# Minibinder variants against an acyl-CoA thioester hydrolase

The target was the acyl-CoA thioester hydrolase of Thermotomaculum hydrothermale.

Target sequence: MWRVFMFSYKHRVRYYETDKMGVAHHSSFVYWFENARVEFLRDLGIDYKDIENAGYNLAVVEINGRFLKPVFYDELISIKVKASRFDGKYAKFDYYVFNEKSETVVKGCTKHFVVDRELKRVKLPDVFLNKIKEKLQERE

Starting binder: MKKYIVYAKVENFIEPFPFYDADMTGRFNYTKDGTLKVELEVVFKSKKNAEFFFAYLEKKLKENGAKVEEFKLEEVN

Backbone model:
Amino acid sequence: MWRVFMFSYKHRVRYYETDKMGVAHHSSFVYWFENARVEFLRDLGIDYKDIENAGYNLAVVEINGRFLKPVFYDELISIKVKASRFDGKYAKFDYYVFNEKSETVVKGCTKHFVVDRELKRVKLPDVFLNKIKEKLQERE
Amino acid sequence: MKKYIVYAKVENFIEPFPFYDADMTGRFNYTKDGTLKVELEVVFKSKKNAEFFFAYLEKKLKENGAKVEEFKLEEVN
């Protein structure tokens, strides 16, 4: 089986991200997905803040998660991210979370529409879109 | 195989909760008047886990005074 390279983001689970039993909240994964997504774009050479400053955002319209195993306080987790669709109006990112034993603990995705400051669905300007598409193509 | 679905359709409510061995879907609609409409669907294999989560979410919805359009627990084949 050939291998598709995936960007990897590491995160150490913090006390405030867990309940009294030391188990990570589901909401923590949403924040971890966001961080991984932003760092993935940065690794492509795209500062998400530049997109925001230009008046655009990737508004989350759907989050899916399959939560297979708990994650605990102080674990060093690995989150792999890829952009499975990115056409300038719609974006889909896939996430795979691994614990310290390299077991898959969460599989997820986020789906986004590109919006302007009025939350109206628009197309991402070509200056950003072309760079993103070019960089994604280089990694295939 | 039996599945148990906790479903909620609410406004301006997002709740963190610890849970595993379930499939979760959250959908978000950003309306013109600034209301965030949230559709949450959590699918369990265990009836007891679904019932526990349903009671937990019911408590959280009441505590936050959330506007609830739909809230139910269903068994599905």

Binding was never measured; all structures and effects here came from structure prediction.

## 1. F17M and A22R

Owing to F17M and A22R, the predicted complex weakened. In the starting design, which remained the reference, the binder's loop residue F17 lay against target H26 and hydrogen-bonded to it through the backbone. A22, on the binder's second strand, paired with the backbone of target F67. The variant could not be placed reliably, so the effects of losing the ring and adding a charge were unresolved.

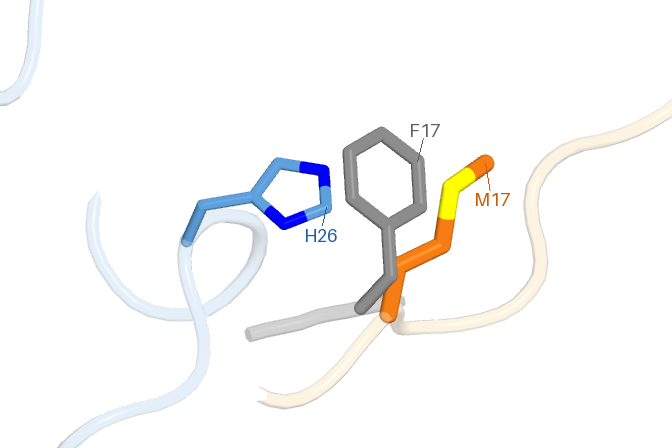
F17M beside target H26, with the old side chain gray, the new one orange and the target blue. Throughout, dashed lines are the polar contacts of just the one model drawn; the text counts only contacts that most of the models share.

## 2. F19W, R27F and Y30E

When F19W, R27F and Y30E were modeled, the complex was strongly destabilized, and the edits were dropped. Binder F19 had made a backbone hydrogen bond to target H26, R27 a salt bridge with target E62, and Y30 both a hydrogen bond and a packing contact with target V60. The new binding mode was uncertain, but phenylalanine cannot form a salt bridge, and glutamate is a poor partner for valine.

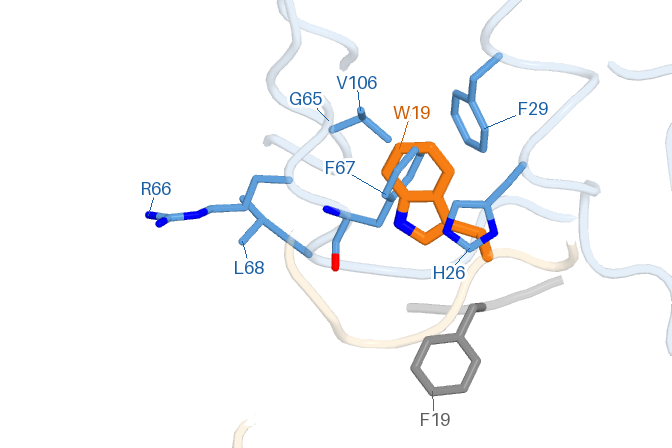
F19W laid onto the earlier design's pose, near target H26, F29 and F67.

## 3. F17Y, M24T and R27Q

Carrying F17Y, M24T and R27Q, the predicted complex appeared far less stable than the reference, which was kept. Binder M24 had paired with the backbone of target G65 and rested on target F67. Threonine offers less nonpolar surface there, and glutamine lacks the charge that R27 presented to target E62. With no dependable pose, these were only possible causes.

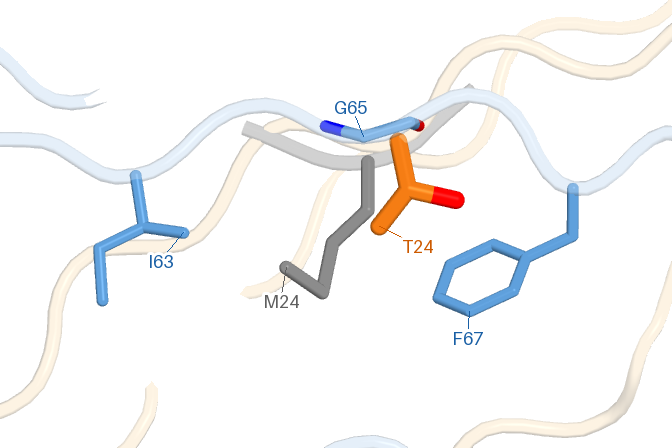
M24T with target I63, G65 and F67.

## 4. A22V, D23E and G26I

Owing to A22V, D23E and G26I, the predicted complex strengthened, and this variant became the reference. Binder positions 22 and 26 kept their backbone bonds to target F67 and I63. The longer E23 hydrogen-bonded to target N64 and still lay against R66, though without the salt bridge D23 had made. Binder P16 loosened from target S27. Valine and isoleucine favor strands more than alanine and glycine do, so a firmer second strand may have contributed.

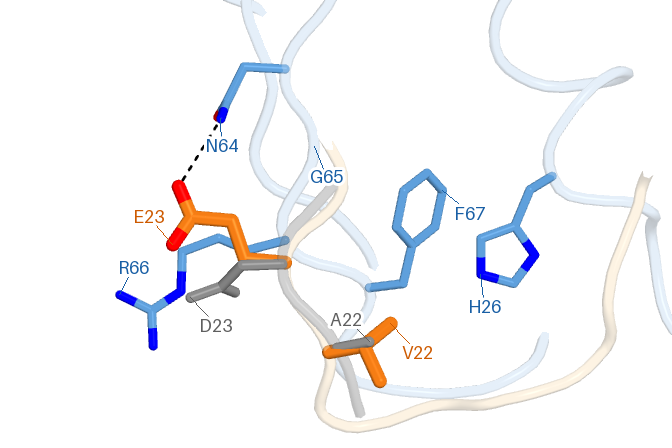
D23E and A22V with target N64, R66 and F67.

## 5. P18K, E23D and F28H

When P18K, E23D and F28H were modeled, the complex was greatly destabilized, and none was retained. Binder P18 had only grazed target D19 and H26, while E23 had reached target N64. Binder F28 had covered target V60, V61 and I63, a nonpolar patch that may suit histidine less well. The variant's position on the target was too uncertain to test that idea.

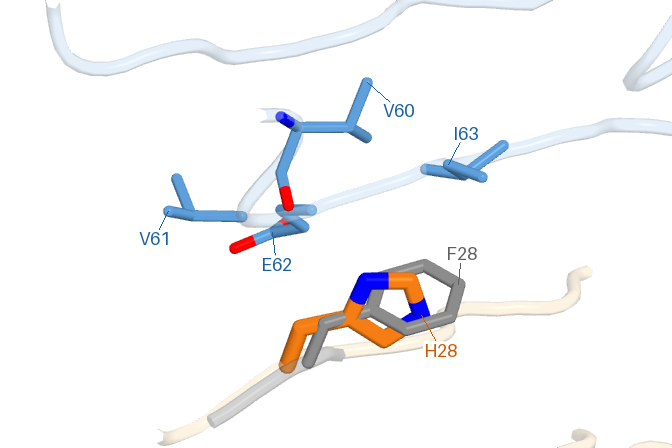
F28H with target V60, V61, E62 and I63.

## 6. P18N, F19Y, M24I and F28L

Carrying P18N, F19Y, M24I and F28L, the predicted complex appeared more stable than the reference and replaced it. Unlike proline, binder N18 could donate hydrogen bonds, and it formed them with target D19 and the backbone of target H25. I24 packed against target H26 as well as F67. Y19 kept the backbone bond to target H26, and L28 still paired with target V61, although its packing narrowed to V60. The added contacts at 18 and 24 were plausible sources of the gain.

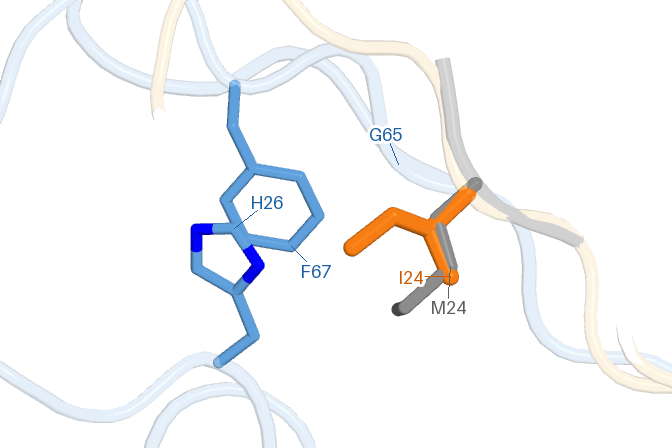
M24I with target H26, G65 and F67.

## 7. I14L, E15P and P16K

Owing to I14L, E15P and P16K, the predicted complex strengthened, and all three were carried into the reference. Binder positions 14 and 15 had no lasting target contact before or after. K16 lay against target H25, whereas P16 had just brushed target S27. Further along the loop, binder N18 gained packing with target V23, and binder Y20 with target H26. Moving the proline may have helped the loop settle onto the target.

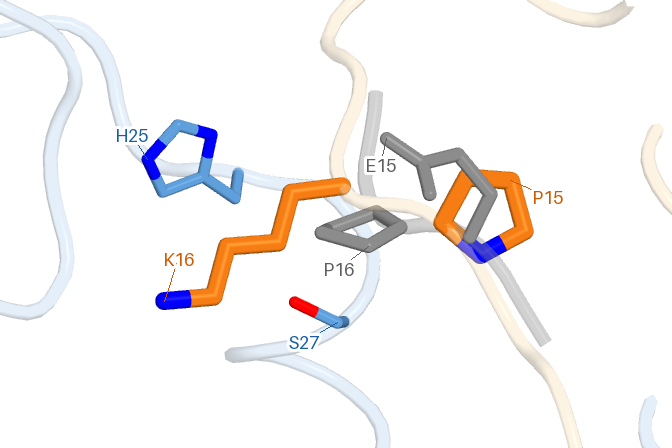
P16K and E15P with target H25 and S27.

## 8. Y20S and T25Y

When Y20S and T25Y were modeled, the complex was severely destabilized, and the reference stood. Binder Y20 had nestled among target V23, H26 and residues F67 to P70, with a hydrogen bond to the backbone of target A24. The small serine only skimmed this site. Binder Y25 leaned on target N64 but lost threonine's hydrogen bond to it and its contact with target E62. Binder E23 also lost its bond to N64. Either edit could have been costly.

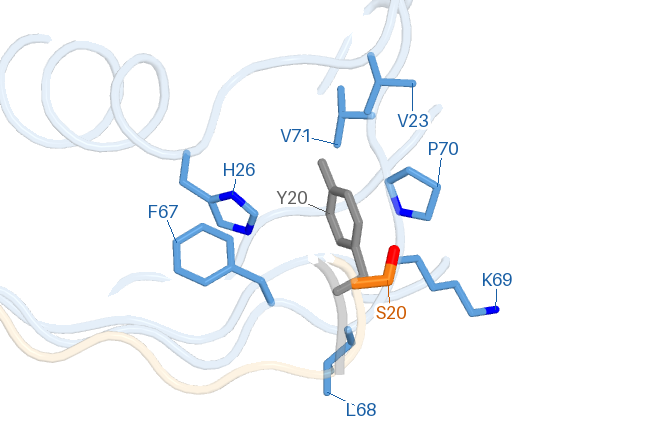
Y20S with target V23, H26, F67 and P70.

## 9. Y20E, I24N and Y30L

Carrying Y20E, I24N and Y30L, the predicted complex appeared much less stable than the reference and was set aside. Of tyrosine's partners, binder E20 kept only target P70. N24 held on to target G65 and F67 but left H26. L30 lost both the hydrogen bond and the packing with target V60, making only a glancing contact with target L119. Packing thus thinned at both ends of the strand, which a new contact between binder V22 and target F67 apparently could not offset.

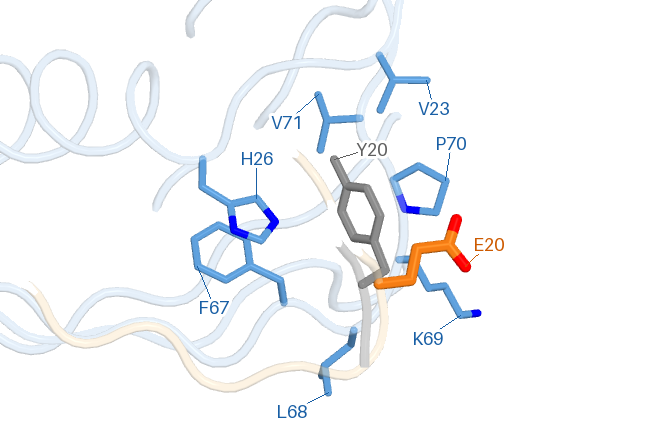
Y20E with target V23, H26, F67 and P70.

## 10. N18P and E23D

Owing to N18P and E23D, the predicted complex weakened, so both reversions were discarded. Binder P18 touched target D19 and V23 but lacked the hydrogen bonds that N18 made to them in the reference. D23 formed a salt bridge with target R66, as E23 did by this stage, but no longer reached target N64. Binder Y20 also drew away from target H26. The lost hydrogen bonds were a likely cost.

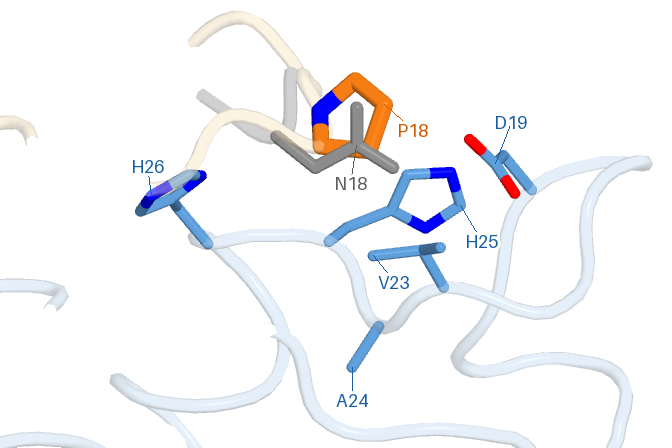
N18P with target D19, V23 and H25.

## 11. E23M, I24L and R27S

When E23M, I24L and R27S were modeled, the complex was destabilized, leaving the reference unchanged. Binder M23 lay against target G65 and R66 without glutamate's salt bridge or its bond to target N64. The short S27 lost the salt bridge to target E62. L24 preserved isoleucine's contacts and added a backbone bond to N64, which made the polar losses at 23 and 27 the likelier explanation.

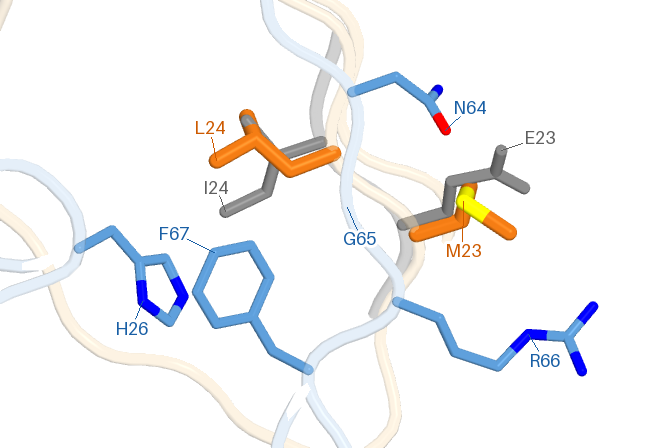
I24L and E23M with target H26, N64, R66 and F67.

## 12. Y20W and E23W

Carrying Y20W and E23W, the predicted complex appeared less stable than the reference, and neither edit was adopted. Binder W20 touched target V23, K69 and P70 but lost H26, F67, L68 and the bond to A24, suggesting a poorer fit for the larger ring. W23 kept only the packing against target R66. That arginine gained a salt bridge with binder D21, but also came near the like charge of binder K45.

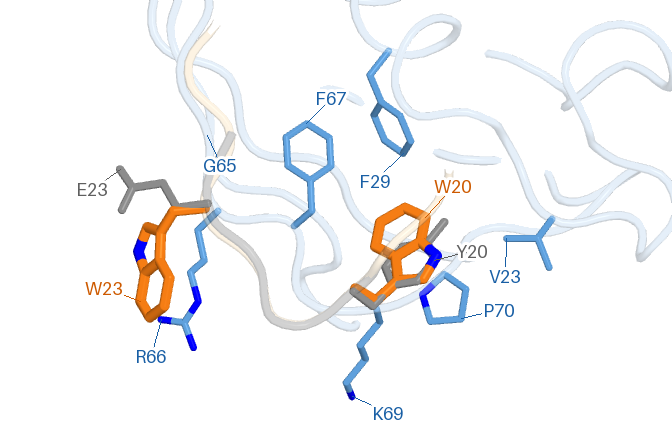
Y20W and E23W with target V23, R66, K69 and P70.

## 13. D21E, E23Y, I24V and L28Y

With D21E, E23Y, I24V and L28Y, the predicted complex stayed about as stable as before, and the reference was retained. Binder E21 kept the backbone pairing with target F67. Y23 gave up the salt bridge but hydrogen-bonded to target N64 and lay along N64, G65 and R66. V24 lost target H26, whereas Y28 spread across target V60, V61 and I63. Binder T25 traded its hydrogen bond to N64 for packing. Gains and losses may have cancelled.

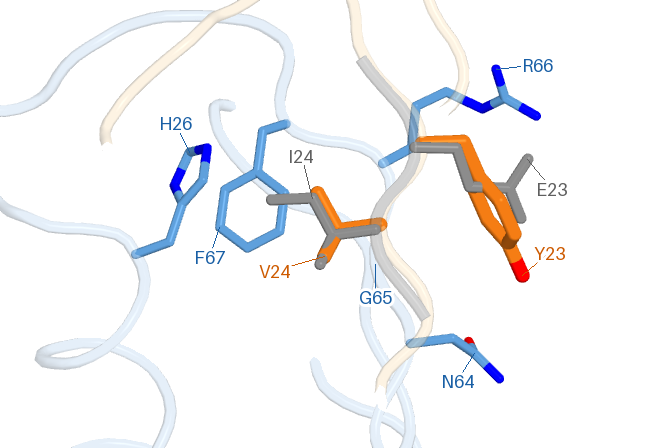
I24V and E23Y with target H26, N64, R66 and F67.

## 14. F17L, E23K and Y30H

When F17L, E23K and Y30H were modeled, the complex was sharply destabilized, and the edits were left behind. Binder L17 kept phenylalanine's contacts with target H26. K23 put a positive charge beside target R66, probably a repulsive pairing, and both it and binder T25 lacked the earlier bonds to target N64. H30 still bonded to the backbone of target V60 but no longer packed against it. Binder N18 and Y20 also loosened from target V23 and A24, respectively.

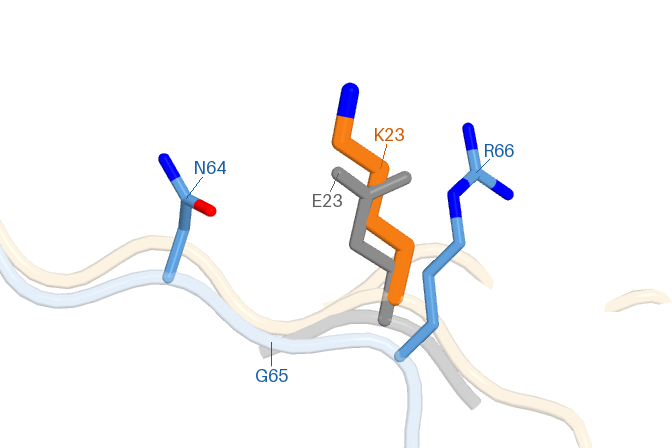
E23K with target N64, G65 and R66.

## 15. N18L, I26L and Y30R

Carrying N18L, I26L and Y30R, the predicted complex appeared far less stable than the reference, which stayed in place. Binder L18 rested against target D19, V23 and H25, but its side chain could not replace asparagine's hydrogen bonds. L26 kept the backbone pairing with target I63. R30 left target V60 and scarcely reached L119. Every replacement of Y30 had come in a much poorer variant, suggesting that it mattered, although it was never edited alone.

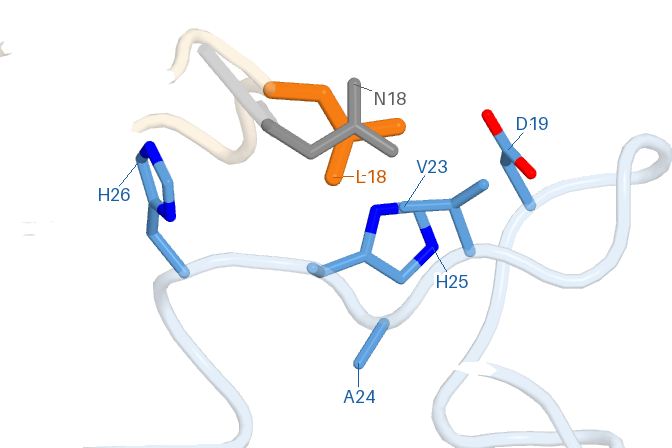
N18L with target D19, V23 and H25.

## 16. F13Y and F71L

Owing to F13Y and F71L, the predicted complex strengthened, and this variant became the reference. Binder position 13 sat in a loop and position 71 on the fourth strand. Neither touched the target consistently before or after, so the contacts did not explain the gain.

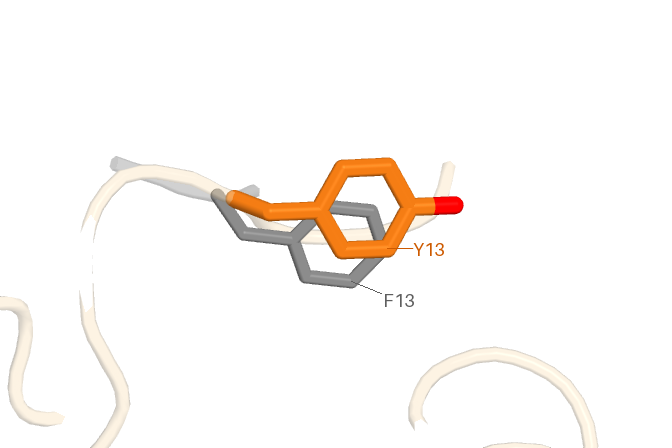
F13Y, with no target residue close enough to be drawn.

## The final design and the target's preferences

Variant 16 was the best overall, with a confidently modeled interface and a predicted complex far more stable than the starting one. It combined the edits of variants 4, 6, 7 and 16.

Final binder: MKKYIVYAKVENYLPKFNYYDVEITIRLNYTKDGTLKVELEVVFKSKKNAEFFFAYLEKKLKENGAKVEELKLEEVN

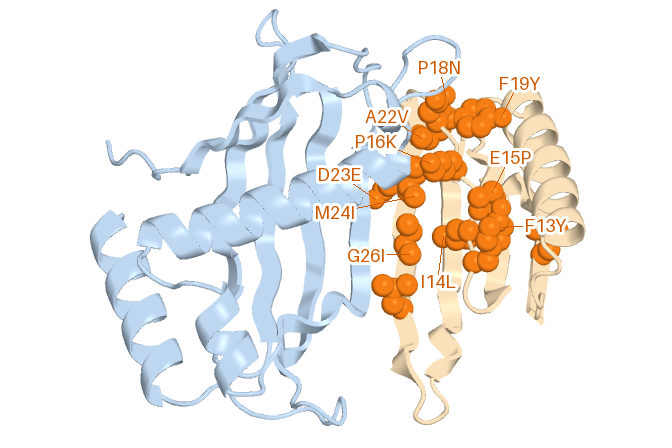
The final complex, with the target pale blue, the binder pale orange and side chains that differ from the start as orange spheres.

Because edits always came in groups, preferences at single positions were inferences. The predictions favored a binder strand paired backbone to backbone with target V61, I63, G65 and F67, with strand-forming valine and isoleucine at binder positions 22 and 26. Tyrosines flanked this pairing, Y20 against target V23, K69 and P70, and Y30 against target V60. Between them, the models favored isoleucine at 24 against target H26 and F67, and leucine or a largely nonpolar ring at 28 over target V60 and V61.

Among polar contacts, the predictions favored binder R27 opposite target E62, and T25 and a side chain at 23 able to hydrogen-bond to target N64, such as glutamate or possibly tyrosine. In the binder's loop, they favored N18 bonding to target D19, with F17 and K16 against target H26 and H25. They disfavored a positive charge near target R66, loss of the charge at binder position 27, small polar residues at 24, and replacement of Y20 or Y30.